Tuning a nanobody against EthD

The target, the ethyl tert-butyl ether degradation protein EthD from Nectriaceae: MPANTTILYPKLRDDAWFDLDYYVSKHMALVADKWAPFGLLNWQVLKFVADDGHEPEYSIGAFCTWESLEGAKEAISSPESKIIFQDIVNFSSIKPLHMMATIEGGASVGQ

The starting binder, a nanobody: EVQLVESGGGLVQAGGSLRLSCVASGIDIEDSILAWYRQPPGNERDWVATIFDENTYYADSVKGRFTVSRDNAKNTLYLQMNSLEPEDTATYYCWDIMNDIWGQGTLVTVSS

Predicted complex (target, then binder):
Amino acid sequence: MPANTTILYPKLRDDAWFDLDYYVSKHMALVADKWAPFGLLNWQVLKFVADDGHEPEYSIGAFCTWESLEGAKEAISSPESKIIFQDIVNFSSIKPLHMMATIEGGASVGQ
Amino acid sequence: EVQLVESGGGLVQAGGSLRLSCVASGIDIEDSILAWYRQPPGNERDWVATIFDENTYYADSVKGRFTVSRDNAKNTLYLQMNSLEPEDTATYYCWDIMNDIWGQGTLVTVSS
Repeated sequence: MPANTTILYPKLRDDAWFDLDYYVSKHMALVADKWAPFGLLNWQVLKFVADDGHEPEYSIGAFCTWESLEGAKEAISSPESKIIFQDIVNFSSIKPLHMMATIEGGASVGQ
Repeated sequence: EVQLVESGGGLVQAGGSLRLSCVASGIDIEDSILAWYRQPPGNERDWVATIFDENTYYADSVKGRFTVSRDNAKNTLYLQMNSLEPEDTATYYCWDIMNDIWGQGTLVTVSS
């Protein structure tokens, strides 16, 4: 059953920092390389926008689709993840929220 | 400098329970991504459970029987193993993924 991992980085406060260019161009490439064998199918990085002038509670989200929930669990817990987790210091000073989910529905609409 | 020490292994009858401990030094366990692995006799190490922030993940073979937890004040990771089966016989290791540090292991033997 396909699955999702969701990572949400809170809005920056005080001295906190996040290098979005590094994250998208370097870190996520590393993630794809190391986790593809565990069934990682695709990833998206989103920059959340203000709709009414108020800054969102989260600034950046990363959303990955996996062939299975078990594959996602194995990937995170694998030796291959060492280099991924060691890379965090190169783009972020903040801890994200992370969650795993089963995908309970979805479709492409036209085009 | 960074060190992980497992304890709590031993001989137990099938259906029994054990709690393993992994005491860390040189790191703060609260900031670590920690896993339990096990190596059955003559086999490779298999993933058992991971604790990552407030989330815990389990291999299907132990889900519902094993619980990973931590005590930040004691800088200790735990593995509560219930309803033990002979197939759970292995040397159990704790592993700090980010620092790539393994403990020396603690042997669990489950007799039928």

The site on the target combines a helical stretch, including K73, I76, S77, P79, K82, F85 and Q86, with strand residues H98 and M100 and loop residues S78 and K95. Numbering is sequential along each chain, not by an antibody scheme.

All structures and binding outcomes here are computed, with no experiment behind them. Each step mutates the template, the best design so far, and is judged against it. Mutations carry forward only when a variant becomes the template.

1. Binder T50 in CDR2 hydrogen-bonds to target S77, and I97 in CDR3 rests against target S77 and F85. Do T50D and I97Y make the binder stick better?

Prediction: No, binding is far worse, and no reliable bound arrangement emerges. A charge beside target S77, a bulky ring in the same area, or both may fit poorly.

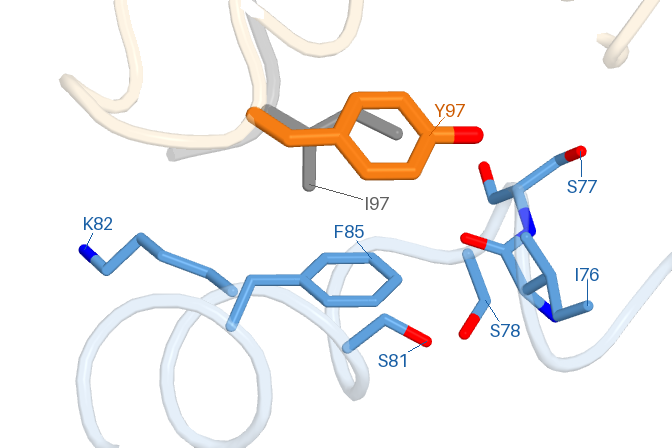
I97Y near target S77 and F85, with the old side chain gray, the new one orange and target residues blue. Only one of the repeated predictions is pictured each time, with dashes for its possible hydrogen bonds; the discussion ignores those that don't recur across predictions.

2. Binder F52 in CDR2 touches target I76, F85 and H98, while D100 in CDR3 forms a salt bridge with target K82. Could F52L and D100E give a tighter hold?

Prediction: No, a much looser hold. The binder cannot be placed with confidence. Glutamate keeps the charge, so the lost aromatic ring is the likelier cause, though neither mutation is tested alone.

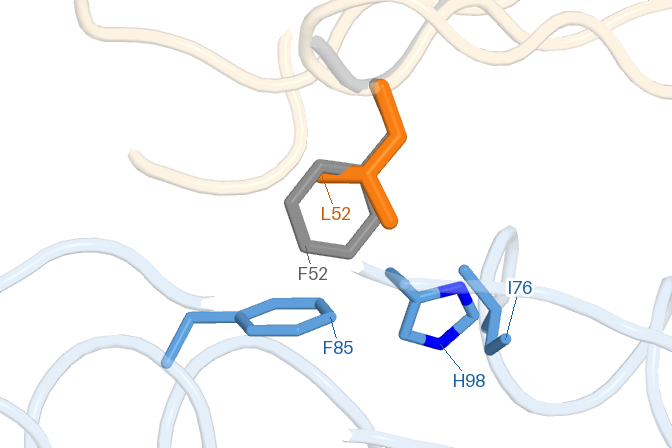
F52L beside target I76, F85 and H98.

3. In CDR2, N55 hydrogen-bonds to the backbone of target H98, while Y57 bonds to that histidine and lies against target K73 and M100. Do N55F and Y57W weaken or strengthen the grip?

Prediction: They strengthen it, and this variant becomes the template. W57 meets target K73, I76 and M100 and hydrogen-bonds to S77 and the K73 backbone. F55 only grazes target H98 and M100, suggesting that the broad tryptophan ring contributes more.

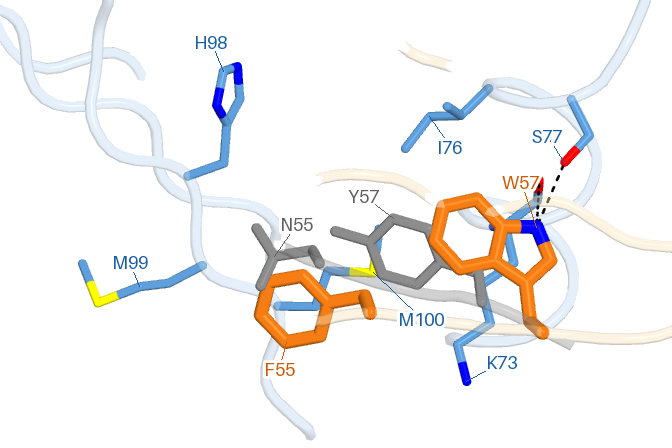
N55F and Y57W among target K73, I76, S77, H98 and M100.

4. Binder I33 in CDR1 touches target I76 and F85, and F52 now leans on target H98. Do I33S and F52G improve binding?

Prediction: No, they make it far worse. Neither new residue keeps a steady contact, the binder shifts, and W57 loses its hydrogen bonds. Removing so much nonpolar bulk probably leaves the interface unsupported.

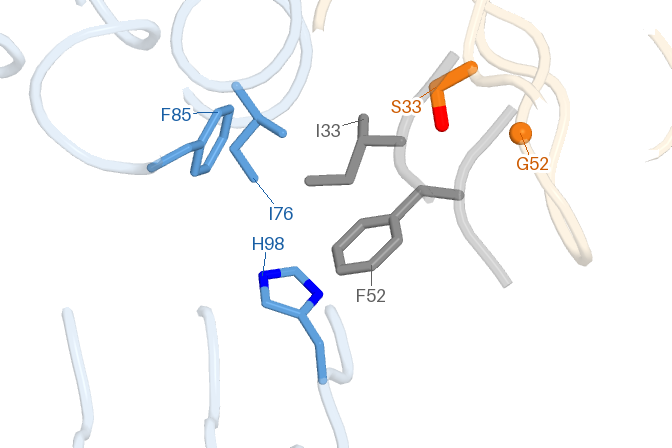
I33S and F52G facing target I76, F85 and H98.

5. Could I33L and F52M, replacing the same binder residues against target I76, F85 and H98, tighten the hold?

Prediction: No, the hold is much looser. Both replacements keep their partners, although binder I97 loses touch with target S77. That small change does not readily explain so large a drop.

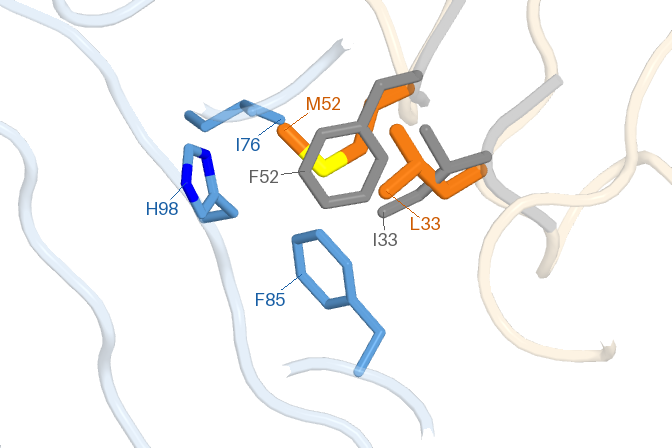
I33L and F52M beside target I76, F85 and H98.

6. Binder W57 spans target K73, I76, S77 and M100, and I97 meets target S77 and F85. Do W57Q and I97N weaken or strengthen the grip?

Prediction: They weaken it greatly, leaving no trustworthy placement. Polar amides are probably poor substitutes for side chains that cover nonpolar surface.

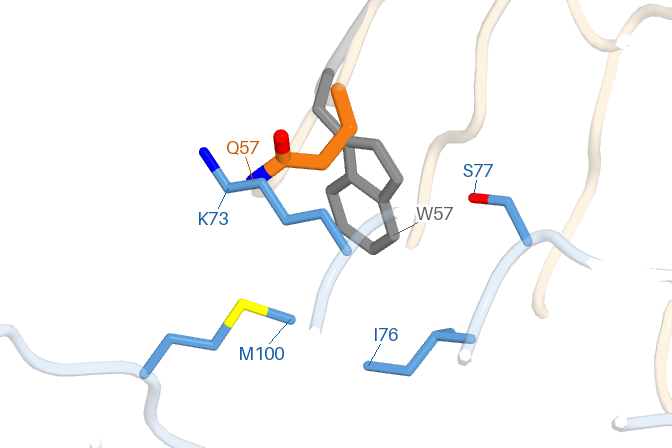
W57Q near target K73, I76, S77 and M100.

7. Binder M98 in CDR3 touches target F85, while W57 bridges the target's helix and strand. Do W57I and M98K make the binder stick better?

Prediction: No, binding is worse. K98 adds contact and a backbone hydrogen bond with target Q86, but I57 reaches only target K73. In this setting, losing tryptophan's packing and hydrogen bonds seems to outweigh the gain.

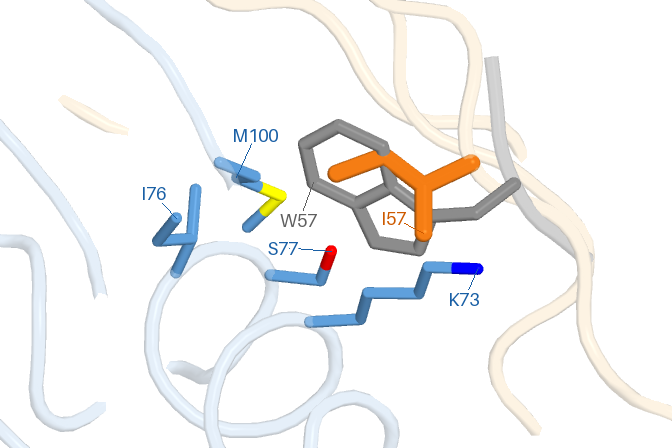
W57I beside target K73, I76, S77 and M100.

8. Binder I33 sits against target I76 and F85, and M98 shares that phenylalanine. Could I33V and M98K give a tighter hold?

Prediction: Yes, a tighter hold, making this the template. The smaller V33 keeps target F85, while K98 lies along target F85 and Q86, with a backbone hydrogen bond to the latter. That added reach may help, though valine could share the credit.

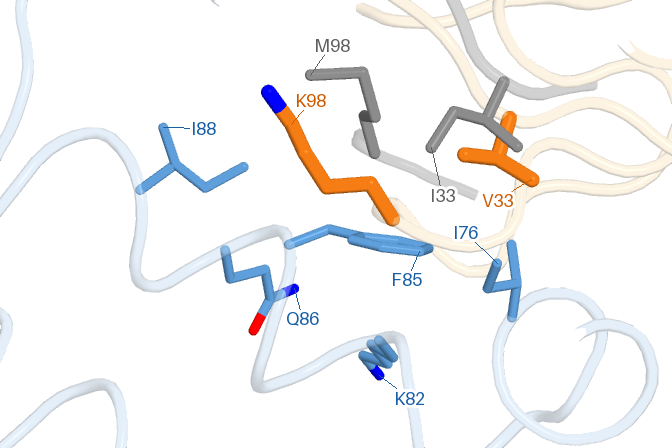
I33V and M98K with target I76, F85 and Q86.

9. Binder F55 now covers target H98, M99 and M100, and D100 pairs with target K82. Do F55L and D100E weaken or strengthen the grip?

Prediction: They weaken it. L55 touches the same residues and the longer E100 keeps the salt bridge, so the contacts leave the loss unexplained.

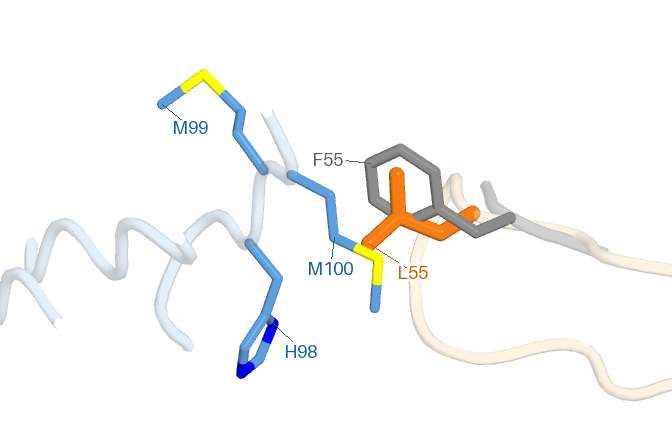
F55L against target H98, M99 and M100.

10. Binder F55 lies along the target's strand, and W57 hydrogen-bonds to target S77. Do F55N and W57M improve binding?

Prediction: No, they make it worse. N55 bonds to the backbone of target H98 but gives up M99 and M100. M57 keeps tryptophan's packing partners without its hydrogen bond. Either loss could matter.

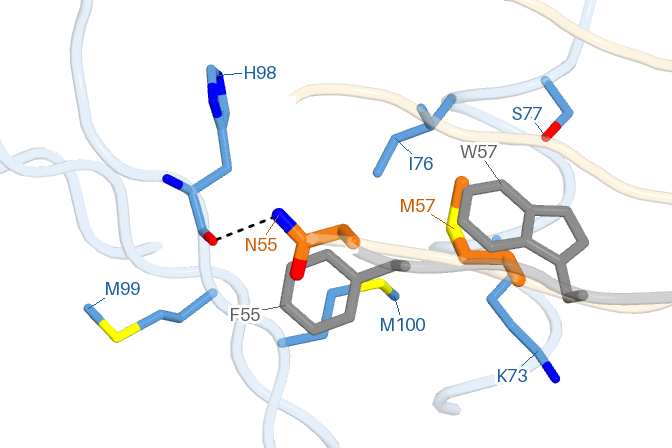
F55N and W57M near target S77, H98, M99 and M100.

11. Binder F52 contacts target I76, H98 and M100, and K98 contacts target F85 and Q86. Could F52I and K98M tighten the hold?

Prediction: No, it becomes much looser. I52 retains only target H98, and M98 only target F85. Thinner contact from both loops at once may be responsible.

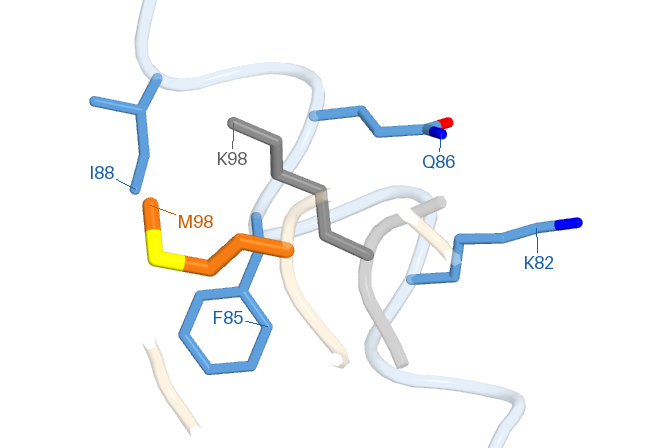
K98M beside target K82, F85 and Q86.

12. Binder D53 in CDR2 just brushes target H98, whereas W57 engages target K73, I76, S77 and M100. Do D53S and W57A weaken or strengthen the grip?

Prediction: They weaken it sharply, and the binder's position becomes uncertain. Alanine is probably too small to fill tryptophan's space, and the lost charge may also count.

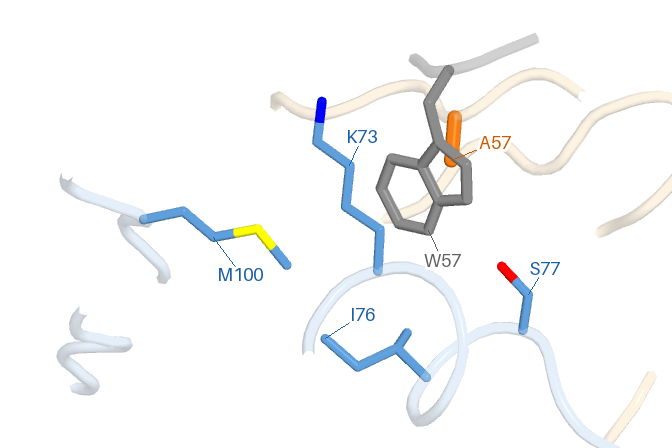
W57A facing target K73, I76, S77 and M100.

13. Binder F52 and W57 both press on target I76 and M100. Do F52I and W57I make the binder stick better?

Prediction: Yes, binding improves, and this becomes the template. I52 meets target F85 and H98, I57 covers target K73, I76 and M100, and binder E30 and Y37 gain hydrogen bonds. Each mutation belongs to a losing pair in step 7 or 11, so their value seems to depend on the surrounding side chains.

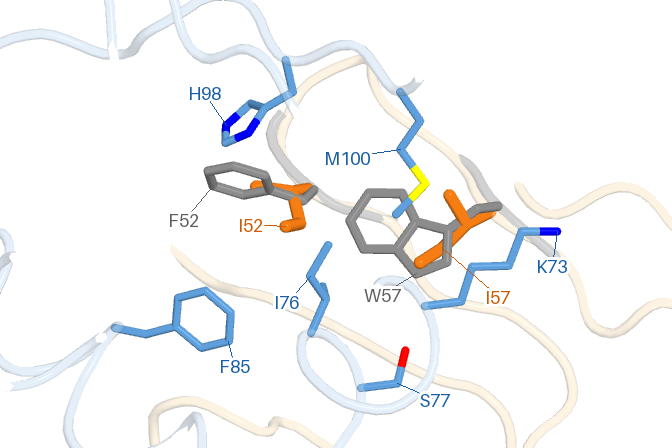
F52I and W57I among target K73, I76, F85, H98 and M100.

14. Binder F55 covers target H98 through M100, and I97 touches target S77 and F85. Could F55N and I97H give a tighter hold?

Prediction: No, a far looser one, with no dependable model of the complex. Both mutations put polar groups where nonpolar packing appears useful.

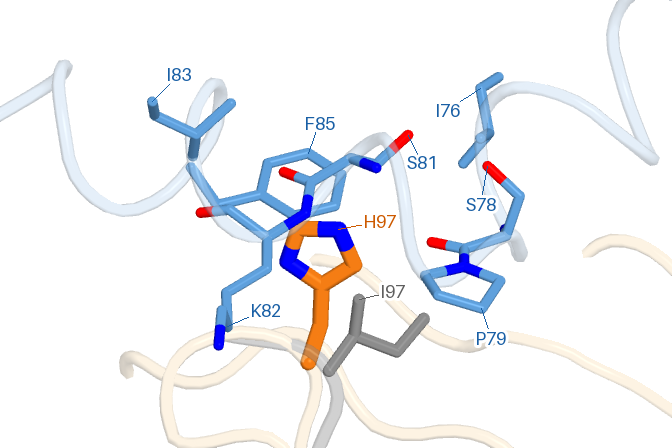
I97H near target S81, K82 and F85.

15. Binder F55 rests on the target's strand, and I57 on target K73, I76 and M100. Do F55L and I57S weaken or strengthen the grip?

Prediction: They weaken it severely, and no convincing bound position appears. Leucine preserves nonpolar character, so the small, polar serine is the stronger suspect.

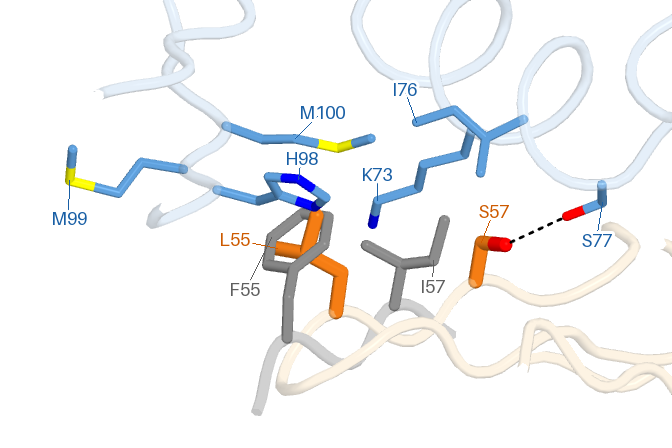
F55L and I57S with target K73, I76, H98 and M100.

16. Binder D53 now forms a salt bridge with target K95, while I57 sits against target K73, I76 and M100. Do D53P and I57N improve binding?

Prediction: No, binding is far worse, and the placement is unreliable. Proline removes the charge and may distort CDR2, while asparagine probably suits the nonpolar patch poorly.

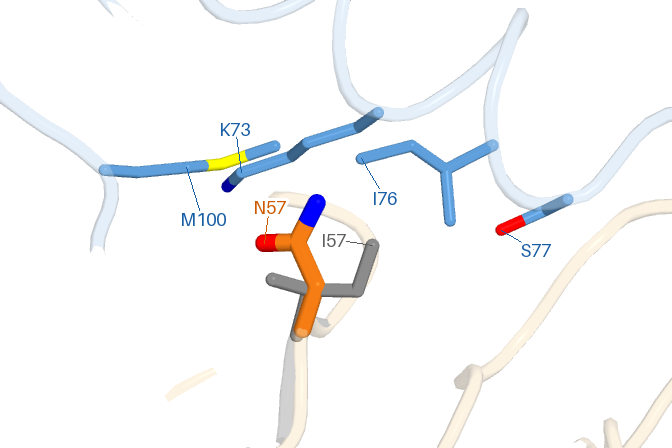
I57N beside target K73, I76 and M100.

17. Binder I57 touches target K73, I76 and M100, and I97 touches target S77 and F85. Could I57V and I97F tighten the hold?

Prediction: No, it is much looser, with no clear binding arrangement. Both replacements are nonpolar, which points to shape: valine may fall short, or phenylalanine may crowd the helix.

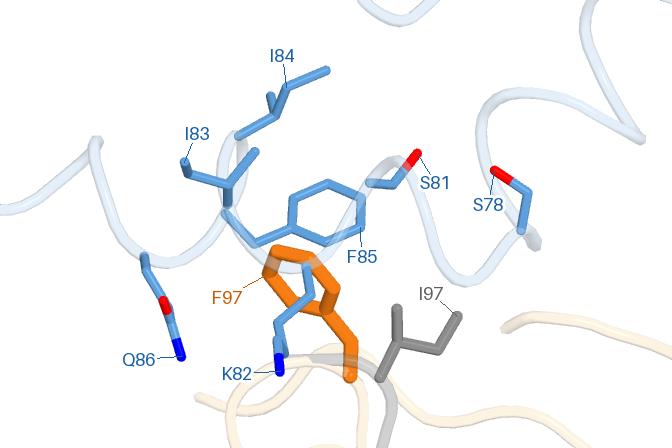
I97F near target S81, K82 and F85.

18. Binder I52 meets target F85 and H98, F55 covers the strand, and W95 in CDR3 touches target S78 and P79. Do I52F, F55L and W95L weaken or strengthen the grip?

Prediction: They strengthen it, and this becomes the template. F52 keeps the same partners, L55 touches only target H98, and L95 only target P79. The contacts do not explain the gain, though smaller side chains might let the restored ring settle better.

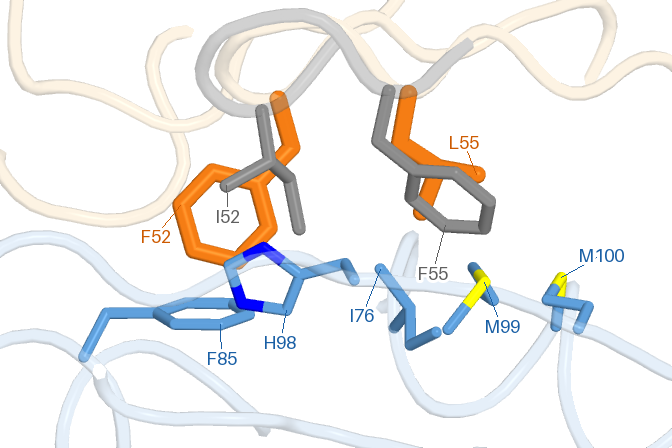
I52F and F55L facing target F85, H98 and M100.

19. Binder L55 touches target H98, L95 touches target P79, and K98 engages target F85 and Q86. Do L55N, L95W and K98F make the binder stick better?

Prediction: No, binding is far worse. W95 regains target S78, but N55 scarcely reaches target H98 and F98 lacks the bond to target Q86. Binder I97 also loses target S81. These losses may add up.

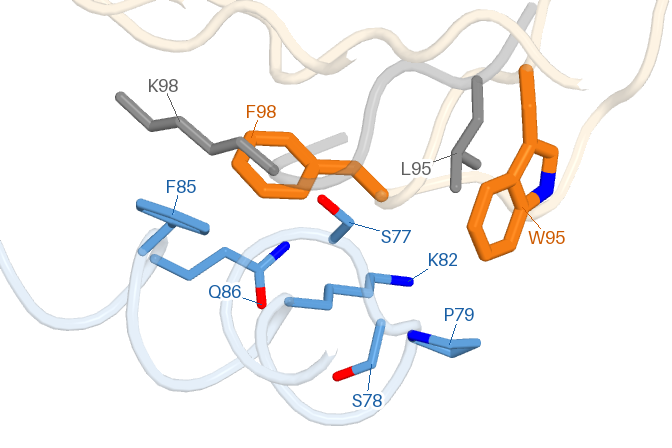
L95W and K98F near target S78, P79, F85 and Q86.

The best design comes from step 18. It carries I33V, N55L, Y57I, W95L and M98K, and is predicted to bind far better than the start, with a confidently modelled interface.

Its sequence: EVQLVESGGGLVQAGGSLRLSCVASGIDIEDSVLAWYRQPPGNERDWVATIFDELTIYADSVKGRFTVSRDNAKNTLYLQMNSLEPEDTATYYCLDIKNDIWGQGTLVTVSS

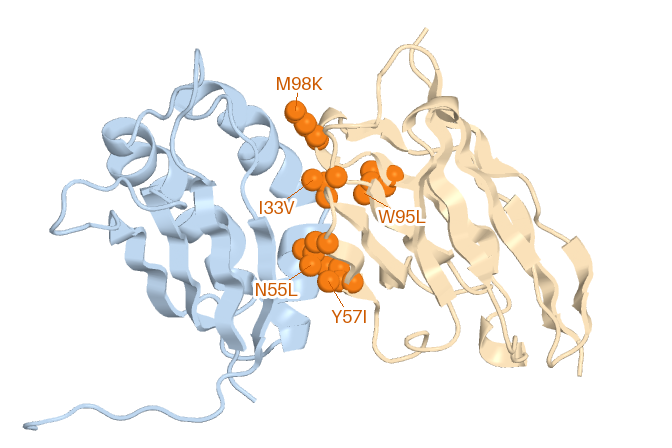
The final complex, with the target pale blue, the binder pale orange and side chains that differ from the start as orange spheres.

What does this target want from a binder? The predictions favor a closely fitted nonpolar core, with binder V33, F52, I97 and K98 around target F85, I57 against target K73 and I76, L55 on target H98 and L95 on target P79. Positions 52 and 57 seem best chosen together, with phenylalanine or isoleucine at 52 and isoleucine or tryptophan at 57, depending on their neighbors.

Polar contacts complete the modelled interface. Binder T50 and framework residues Y37 and W47 hydrogen-bond to target S77, and the backbone of binder K98 bonds to target Q86. Acidic side chains meet the lysines, with binder D31 and D53 at target K95 and binder D100 at target K82.

The predictions disfavor small or amide side chains at binder position 57, polar or aromatic replacements for I97, and glycine, leucine or methionine at 52. Because every step combines mutations, these preferences are inferences from the combinations tried.